Biochemist: The target is a DRBM domain-containing protein from Actinidia.

Target sequence: MASSKSRLYEICAAKHWHPPSFECCEDGPSHKKLYAFKVTIEVQLEGSTTILECHGAPKSKKKMAEQHATEGALWSVSAGSNYVG

Starting nanobody sequence: ELQLVESGGGLVQAGGSLTVSCAASGRTFSIIAMGWSRQAPGKERELVAGIRRGGPTVYADSVKGRFTISRDNAKNTLYLQMNSLKPEDTAMYYCAAVLLLGGTTTRITLYPYWGQGTQVTVSG

The two are predicted to dock like this:
Amino acid sequence: MASSKSRLYEICAAKHWHPPSFECCEDGPSHKKLYAFKVTIEVQLEGSTTILECHGAPKSKKKMAEQHATEGALWSVSAGSNYVG
Amino acid sequence: ELQLVESGGGLVQAGGSLTVSCAASGRTFSIIAMGWSRQAPGKERELVAGIRRGGPTVYADSVKGRFTISRDNAKNTLYLQMNSLKPEDTAMYYCAAVLLLGGTTTRITLYPYWGQGTQVTVSG
């Protein structure tokens, strides 16, 4: 089964977008450190570019934080990647 | 704050049907898409179905033709009708919502929310 991250890369490639980027932030004291990821997708439209920043919730395990944000980015792409408010 | 509360899970025989629901409350006007993911033991969470504001839907290949997602905007309630259930559909089903937190014409900030899940078990 392909991971959520691999599926996101595949979608970006299929739509001819740049690969998604992943940023991890750490927060809190060292004995209660939390991780949160931001997944950024550069959505390309005719004549314009829109940056989608999908923020994940803080998690005690880095892998869980990455998964949370990645799943959110997948939903954002499925929900209509070209939303501009 | 957004709250998502799933209900309607349970035990069902193979070939049977079940409807799960997700009630959304709080910052519901910010929701731009809702849907369902599922996770079976030892597997990664996978997309099942999604519905955007305005109505467009998406389904995983494994559930197309058997599952139907719908949303009652007046009640902020999301439904998943599951028909022709198979043992392979056994999983914890999670309601999902994606919120638009803000943005500009060039940068949009999104935040996903997940419910706590409702168990669907298909026997036989």
């Amino acid at each position: 089964m392909a991971s959520s991250k691999s599926r996101l890369y595949e979608i970006c490639a299929a739509k001819h977008w740049h690969p998604p980027s992943f940023e991890c932030c750490e927060d809190g004291p060292s004995h209660k450190k939390l991780y949160a990821f931001k997944v950024t997708i550069e959505v390309q439209l005719e004549g314009s570019t829109t940056i989608l920043e999908c923020h994940g919730a803080p998690k005690s395990k880095k892998k869980m934080a990455e998964q949370h944000a990645t799943e959110g980015a997948l939903w954002s792409v499925s929900a209509g990647s070209n939303y501009v408010g | 704050e957004l709250q998502l509360v799933e209900s309607g899970g349970g035990l069902v025989q193979a070939g049977g049907s079940l409807t799960v629901s997700c009630a959304a409350s709080g910052r519901t006007f910010s929701i731009i898409a809702m849907g369902w993911s599922r996770q079976a033991p030892g597997k990664e969470r996978e997309l099942v179905a999604g519905i955007r504001r305005g109505g467009p839907t998406v389904y995983a290949d494994s559930v197309k033709g058997r599952f139907t997602i719908s949303r009652d905007n007046a009640k902020n309630t999301l439904y998943l009708q599951m028909n022709s259930l198979k043992p392979e559909d056994t999983a914890m089903y999670y309601c999902a919502a994606v919120l638009l937190l803000g943005g500009t014409t060039t940068r949009i900030t999104l935040y996903p929310y997940w419910g706590q899940g409702t168990q669907v078990t298909v026997s036989g």

Structural biologist: All structures and outcomes here are computed predictions, with no experimental check.

Biochemist: Does the binder's I32M mutant gain or lose affinity?

Structural biologist: Neither; predicted affinity is about the same, so the start remains our baseline. In CDR1, I32 has no steady contact, and methionine only grazes target Y83.

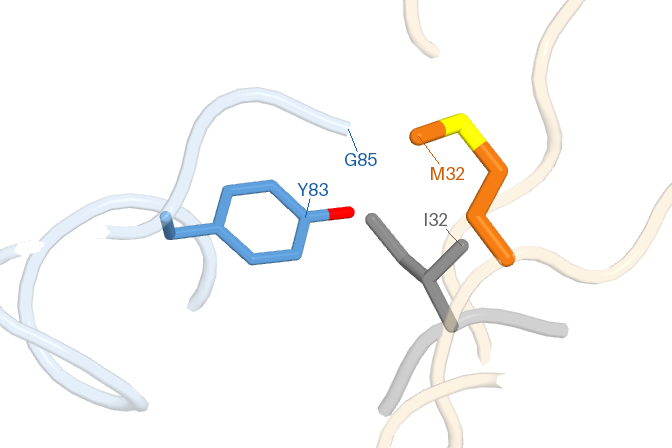
I32M near target Y83 and G85, with the old side chain gray, the new one orange and target residues blue. Here and below, any dashes link polar atoms that lie close in one sampled model; the text follows the consensus of the predictions, so the two can differ.

Biochemist: How does T105H alter the interaction?

Structural biologist: The modelled interaction is essentially unaltered, and the baseline stays. Threonine and histidine both just brush target T50, suggesting that this CDR3 side chain contributes little.

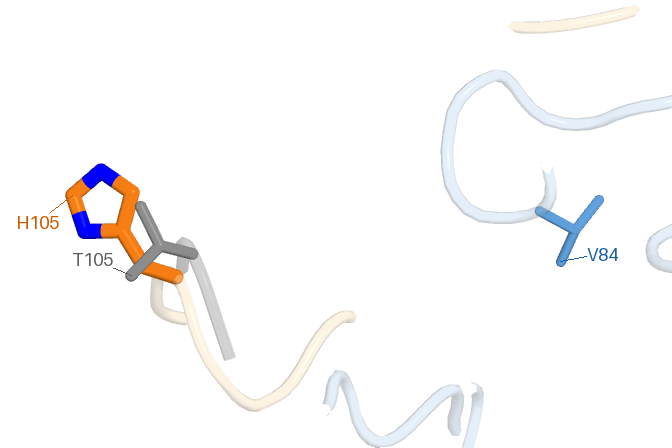
T105H with target V84.

Biochemist: Is binding preserved, improved or reduced following T109R?

Structural biologist: Predicted binding improves, and this mutant becomes the baseline. In CDR3, threonine skims target E53 and H55, whereas arginine rests against E53. A longer, positive side chain plausibly suits that acidic spot, though contacts also shift elsewhere, including loss of the salt bridge from binder R45 to target E71.

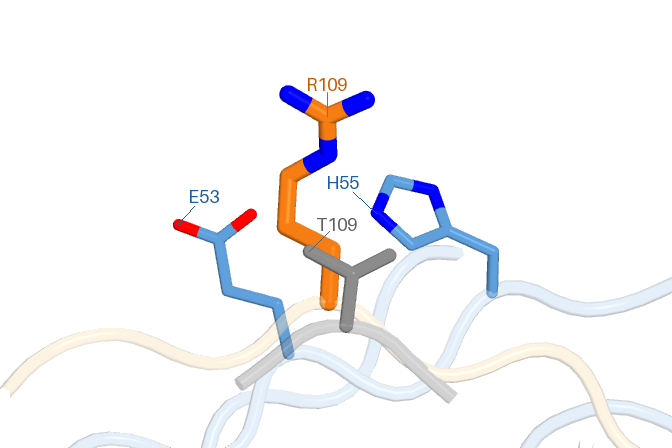
T109R beside target E53 and H55.

Biochemist: Tell me whether R107Y gains or loses affinity.

Structural biologist: It loses predicted affinity, so we keep arginine. In CDR3, R107 lies against target I51 and E53 and forms a salt bridge with the latter. Tyrosine touches both and hydrogen-bonds to E53, but a neutral hydroxyl seems a poor replacement for the charge.

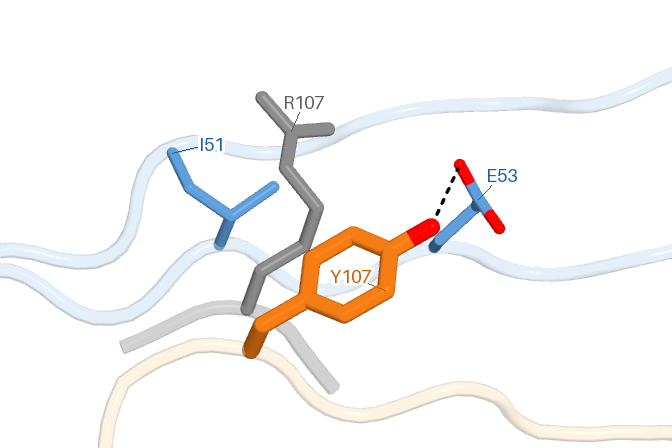
R107Y beside target I51 and E53.

Biochemist: What does T106Y do to the interaction?

Structural biologist: The computed interaction is diminished, and threonine stays. Either residue makes the same backbone hydrogen bond from CDR3 to target I51. Some contacts change elsewhere, but they don't clearly explain the loss.

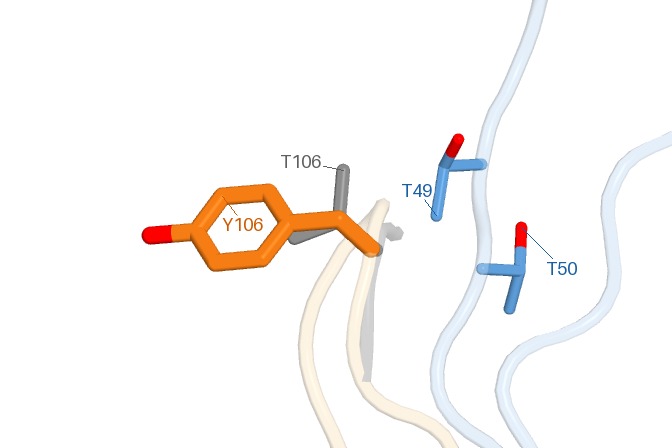
T106Y near target T49 and T50.

Biochemist: How does binding fare after R107M?

Structural biologist: It is predicted to be reduced, so the baseline stands. Methionine retains arginine's contact with target I51 and E53 but cannot form the salt bridge, and binder R109 also loses its contact with E53. As with tyrosine, packing without charge appears insufficient.

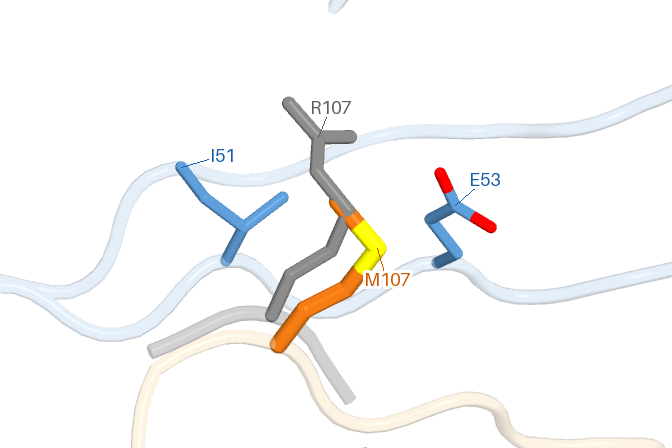
R107M beside target I51 and E53.

Biochemist: Does P56A raise or lower affinity?

Structural biologist: Expected affinity hardly moves, and we keep proline. This CDR2 residue only brushes target N82, and alanine has no steady contact, so there is probably little to lose.

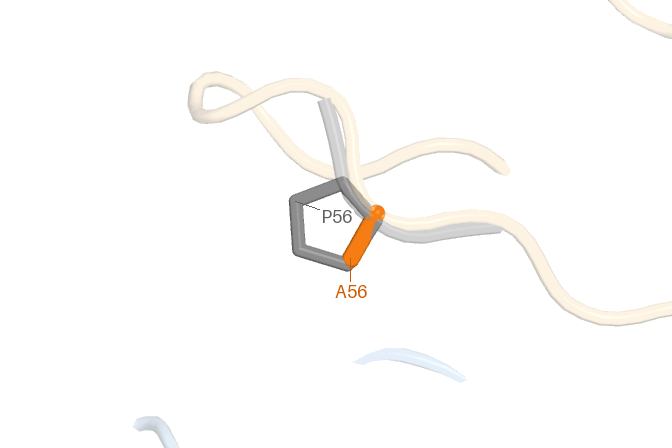
P56A, with the old binder laid onto the new pose.

Biochemist: State how A33I alters the interaction.

Structural biologist: The predicted interaction is enhanced, and A33I joins T109R in the baseline. In CDR1, alanine scarcely reaches target Y83, while isoleucine settles against W75 and S76 on a target helix. The larger hydrophobic side chain likely fills space beside the tryptophan ring.

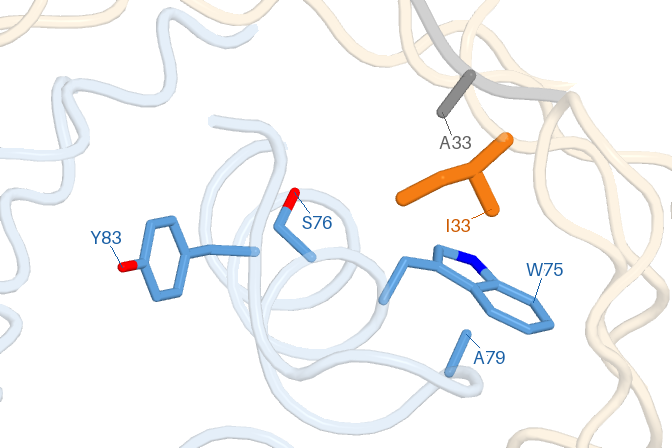
A33I among target W75, S76, A79 and Y83.

Biochemist: Is binding preserved, improved or reduced with L110D?

Structural biologist: Greatly reduced in the prediction, so the mutation is dropped. In CDR3, leucine sits against target L52 and C54 while its backbone hydrogen-bonds to E53 and H55 of that strand. The aspartate mutant cannot be placed reliably, so its contacts are unknown. The cost of burying a charge against a nonpolar patch is a likely cause.

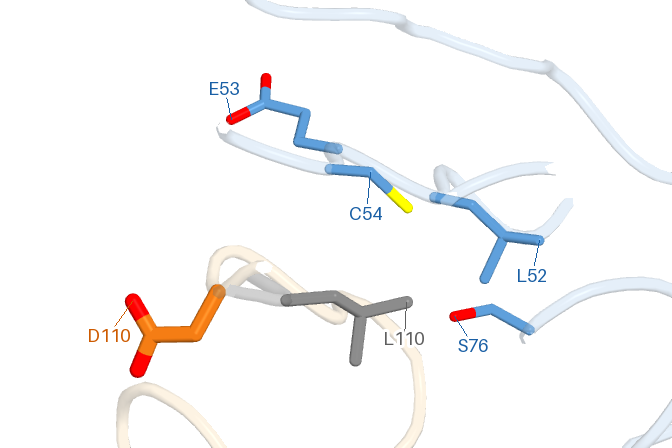
L110D with target L52, E53, C54 and S76.

Biochemist: Does the G50F mutant gain or lose affinity?

Structural biologist: It loses a great deal of predicted affinity, and glycine stays. In CDR2, G50 lightly touches target W75. Phenylalanine reaches target W75, S78 and A79, while binder V58 loses contact with A79. The ring may crowd the helix; added contact need not mean a better fit.

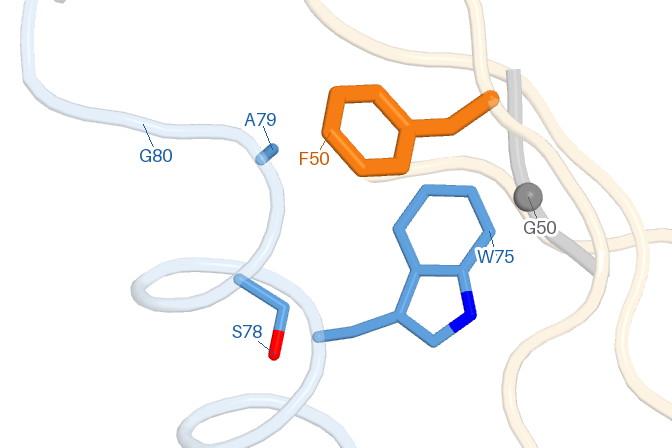
G50F near target W75, S78, A79 and G80.

Biochemist: How does P112T change the interaction?

Structural biologist: It leaves the modelled interaction about the same, so proline remains. This CDR3 proline nestles among target C54, G56, H68 and G72, with a backbone hydrogen bond to H68. Threonine keeps the G72 contact and hydrogen-bonds to that residue's backbone and to target S76, perhaps offsetting the lost packing.

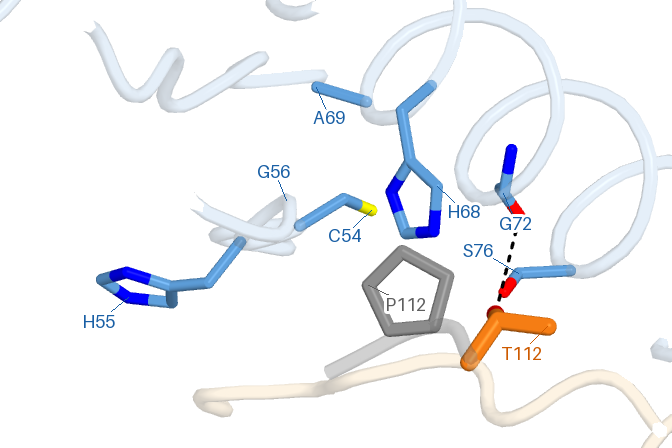
P112T among target C54, G56, H68, G72 and S76.

Biochemist: What happens to binding following Y111Q?

Structural biologist: Predicted binding is preserved, with no change of baseline. The CDR3 tyrosine leans on target H55, which glutamine only grazes. That ring contact appears dispensable.

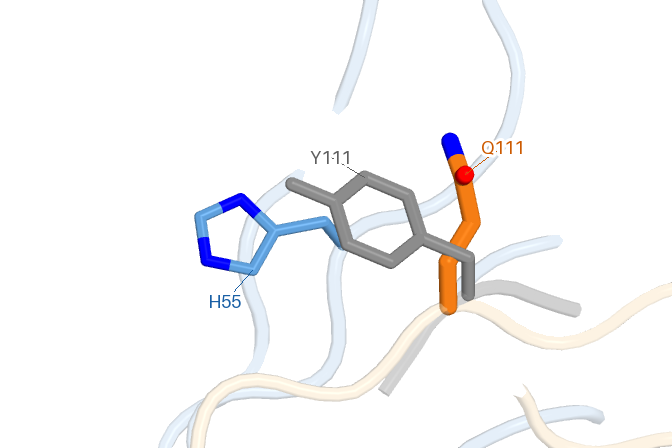
Y111Q beside target H55.

Biochemist: Tell me whether G35F gains or loses affinity.

Structural biologist: Computed affinity falls, so we keep glycine. At this CDR1 position, phenylalanine turns a glancing contact with target W75 into a close one, but binder A96 and V98 lose their hold on that tryptophan. The new ring seems to displace useful packing.

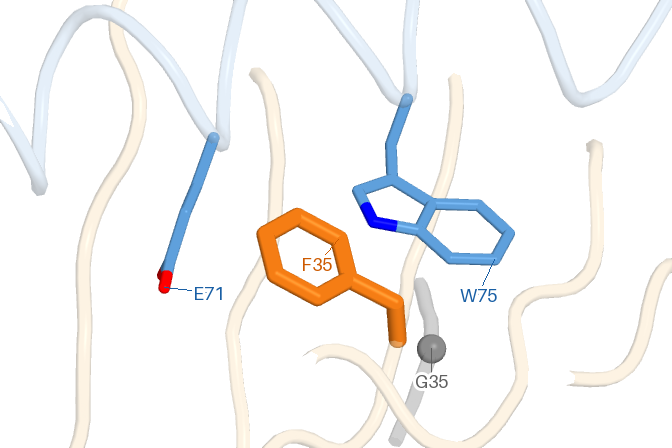
G35F near target E71 and W75.

Biochemist: How does I108P alter the interaction?

Structural biologist: Its predicted strength is about the same, and the baseline stays. In CDR3, isoleucine contacts target T50 and L52 and forms backbone hydrogen bonds with target I51 and E53. Proline, which lacks a backbone amide hydrogen, only skims target T50 and I51. The pose shifts: binder T106 loses its bond to target I51, while the backbone of binder W36 gains one to target W75. The contacts don't readily explain why so much disruption is tolerated.

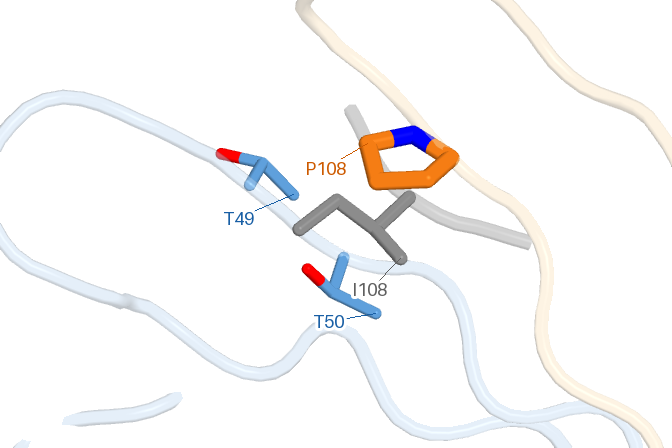
I108P near target T49 and T50, with the old binder laid onto the new pose.

Biochemist: Is binding preserved, improved or reduced following P112K?

Structural biologist: Predicted binding is sharply reduced, so proline stays. Lysine gives up proline's packing against target C54, G56 and H68, yet gains a salt bridge to target E71 and a backbone bond to target H55. Threonine sheds the same packing harmlessly, so that loss alone is no explanation. A long, charged side chain may fit poorly between strand and helix.

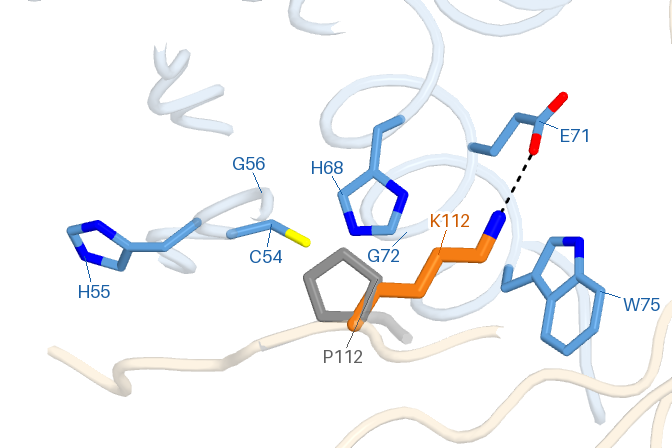
P112K among target C54, H55, H68, E71 and G72.

Biochemist: Does L110V gain or lose affinity?

Structural biologist: It makes a large gain in predicted affinity and becomes the baseline. Valine keeps leucine's contacts with target L52 and C54 and its backbone bonds to target E53 and H55, so the contacts don't account for the gain. Valine is nonpolar, unlike aspartate, and its compact, beta-branched shape favors a strand conformation, which may help CDR3 pair with the target.

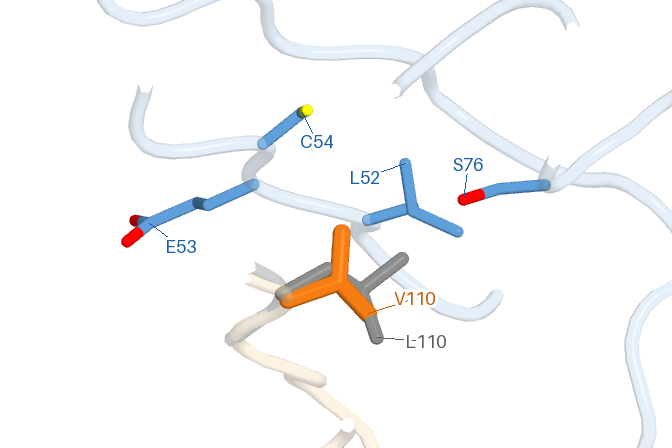
L110V with target L52, E53, C54 and S76.

Biochemist: Which design ranks best overall?

Structural biologist: The one carrying A33I, T109R and L110V. It is predicted to bind far better than the start, with a confidently modelled interface.

Final sequence: ELQLVESGGGLVQAGGSLTVSCAASGRTFSIIIMGWSRQAPGKERELVAGIRRGGPTVYADSVKGRFTISRDNAKNTLYLQMNSLKPEDTAMYYCAAVLLLGGTTTRIRVYPYWGQGTQVTVSG

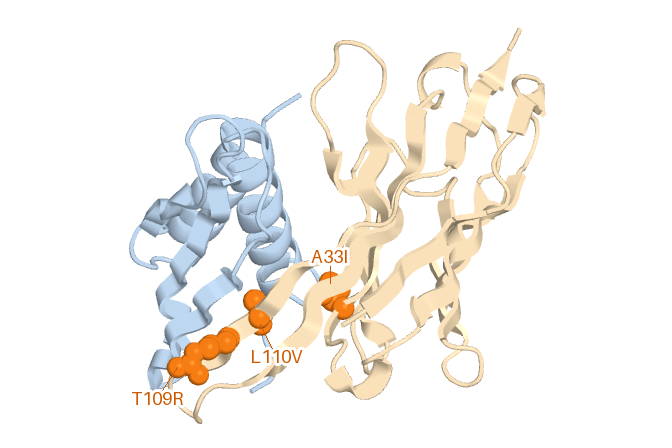
The whole final complex, with the target pale blue, the binder pale orange and side chains that differ from the start as orange spheres.

Biochemist: What does this target want from a binder?

Structural biologist: The predictions favor a CDR3 that pairs backbone to backbone with the target strand from I51 to H55, through binder positions 106, 108 and 110, numbered sequentially rather than by an antibody scheme. Along it, they prefer threonine to tyrosine at 106, arginines at 107 and 109 facing target E53, and a compact hydrophobic valine at 110 against target L52 and C54.

On the helix, they favor hydrophobic contact around target W75 from binder I33, L47, A96 and V98, with proline or threonine at 112 against target G72. In the final model, framework residues S37, R45 and W114 also supply polar partners for target E71.

They disfavor removing the charge at binder position 107, placing aspartate at 110 or lysine at 112, and replacing the glycines at 35 or 50 with a bulky ring. The mutations tried at 32, 56, 105 and 111 make little predicted difference, as does proline at 108, although it shifts the pose.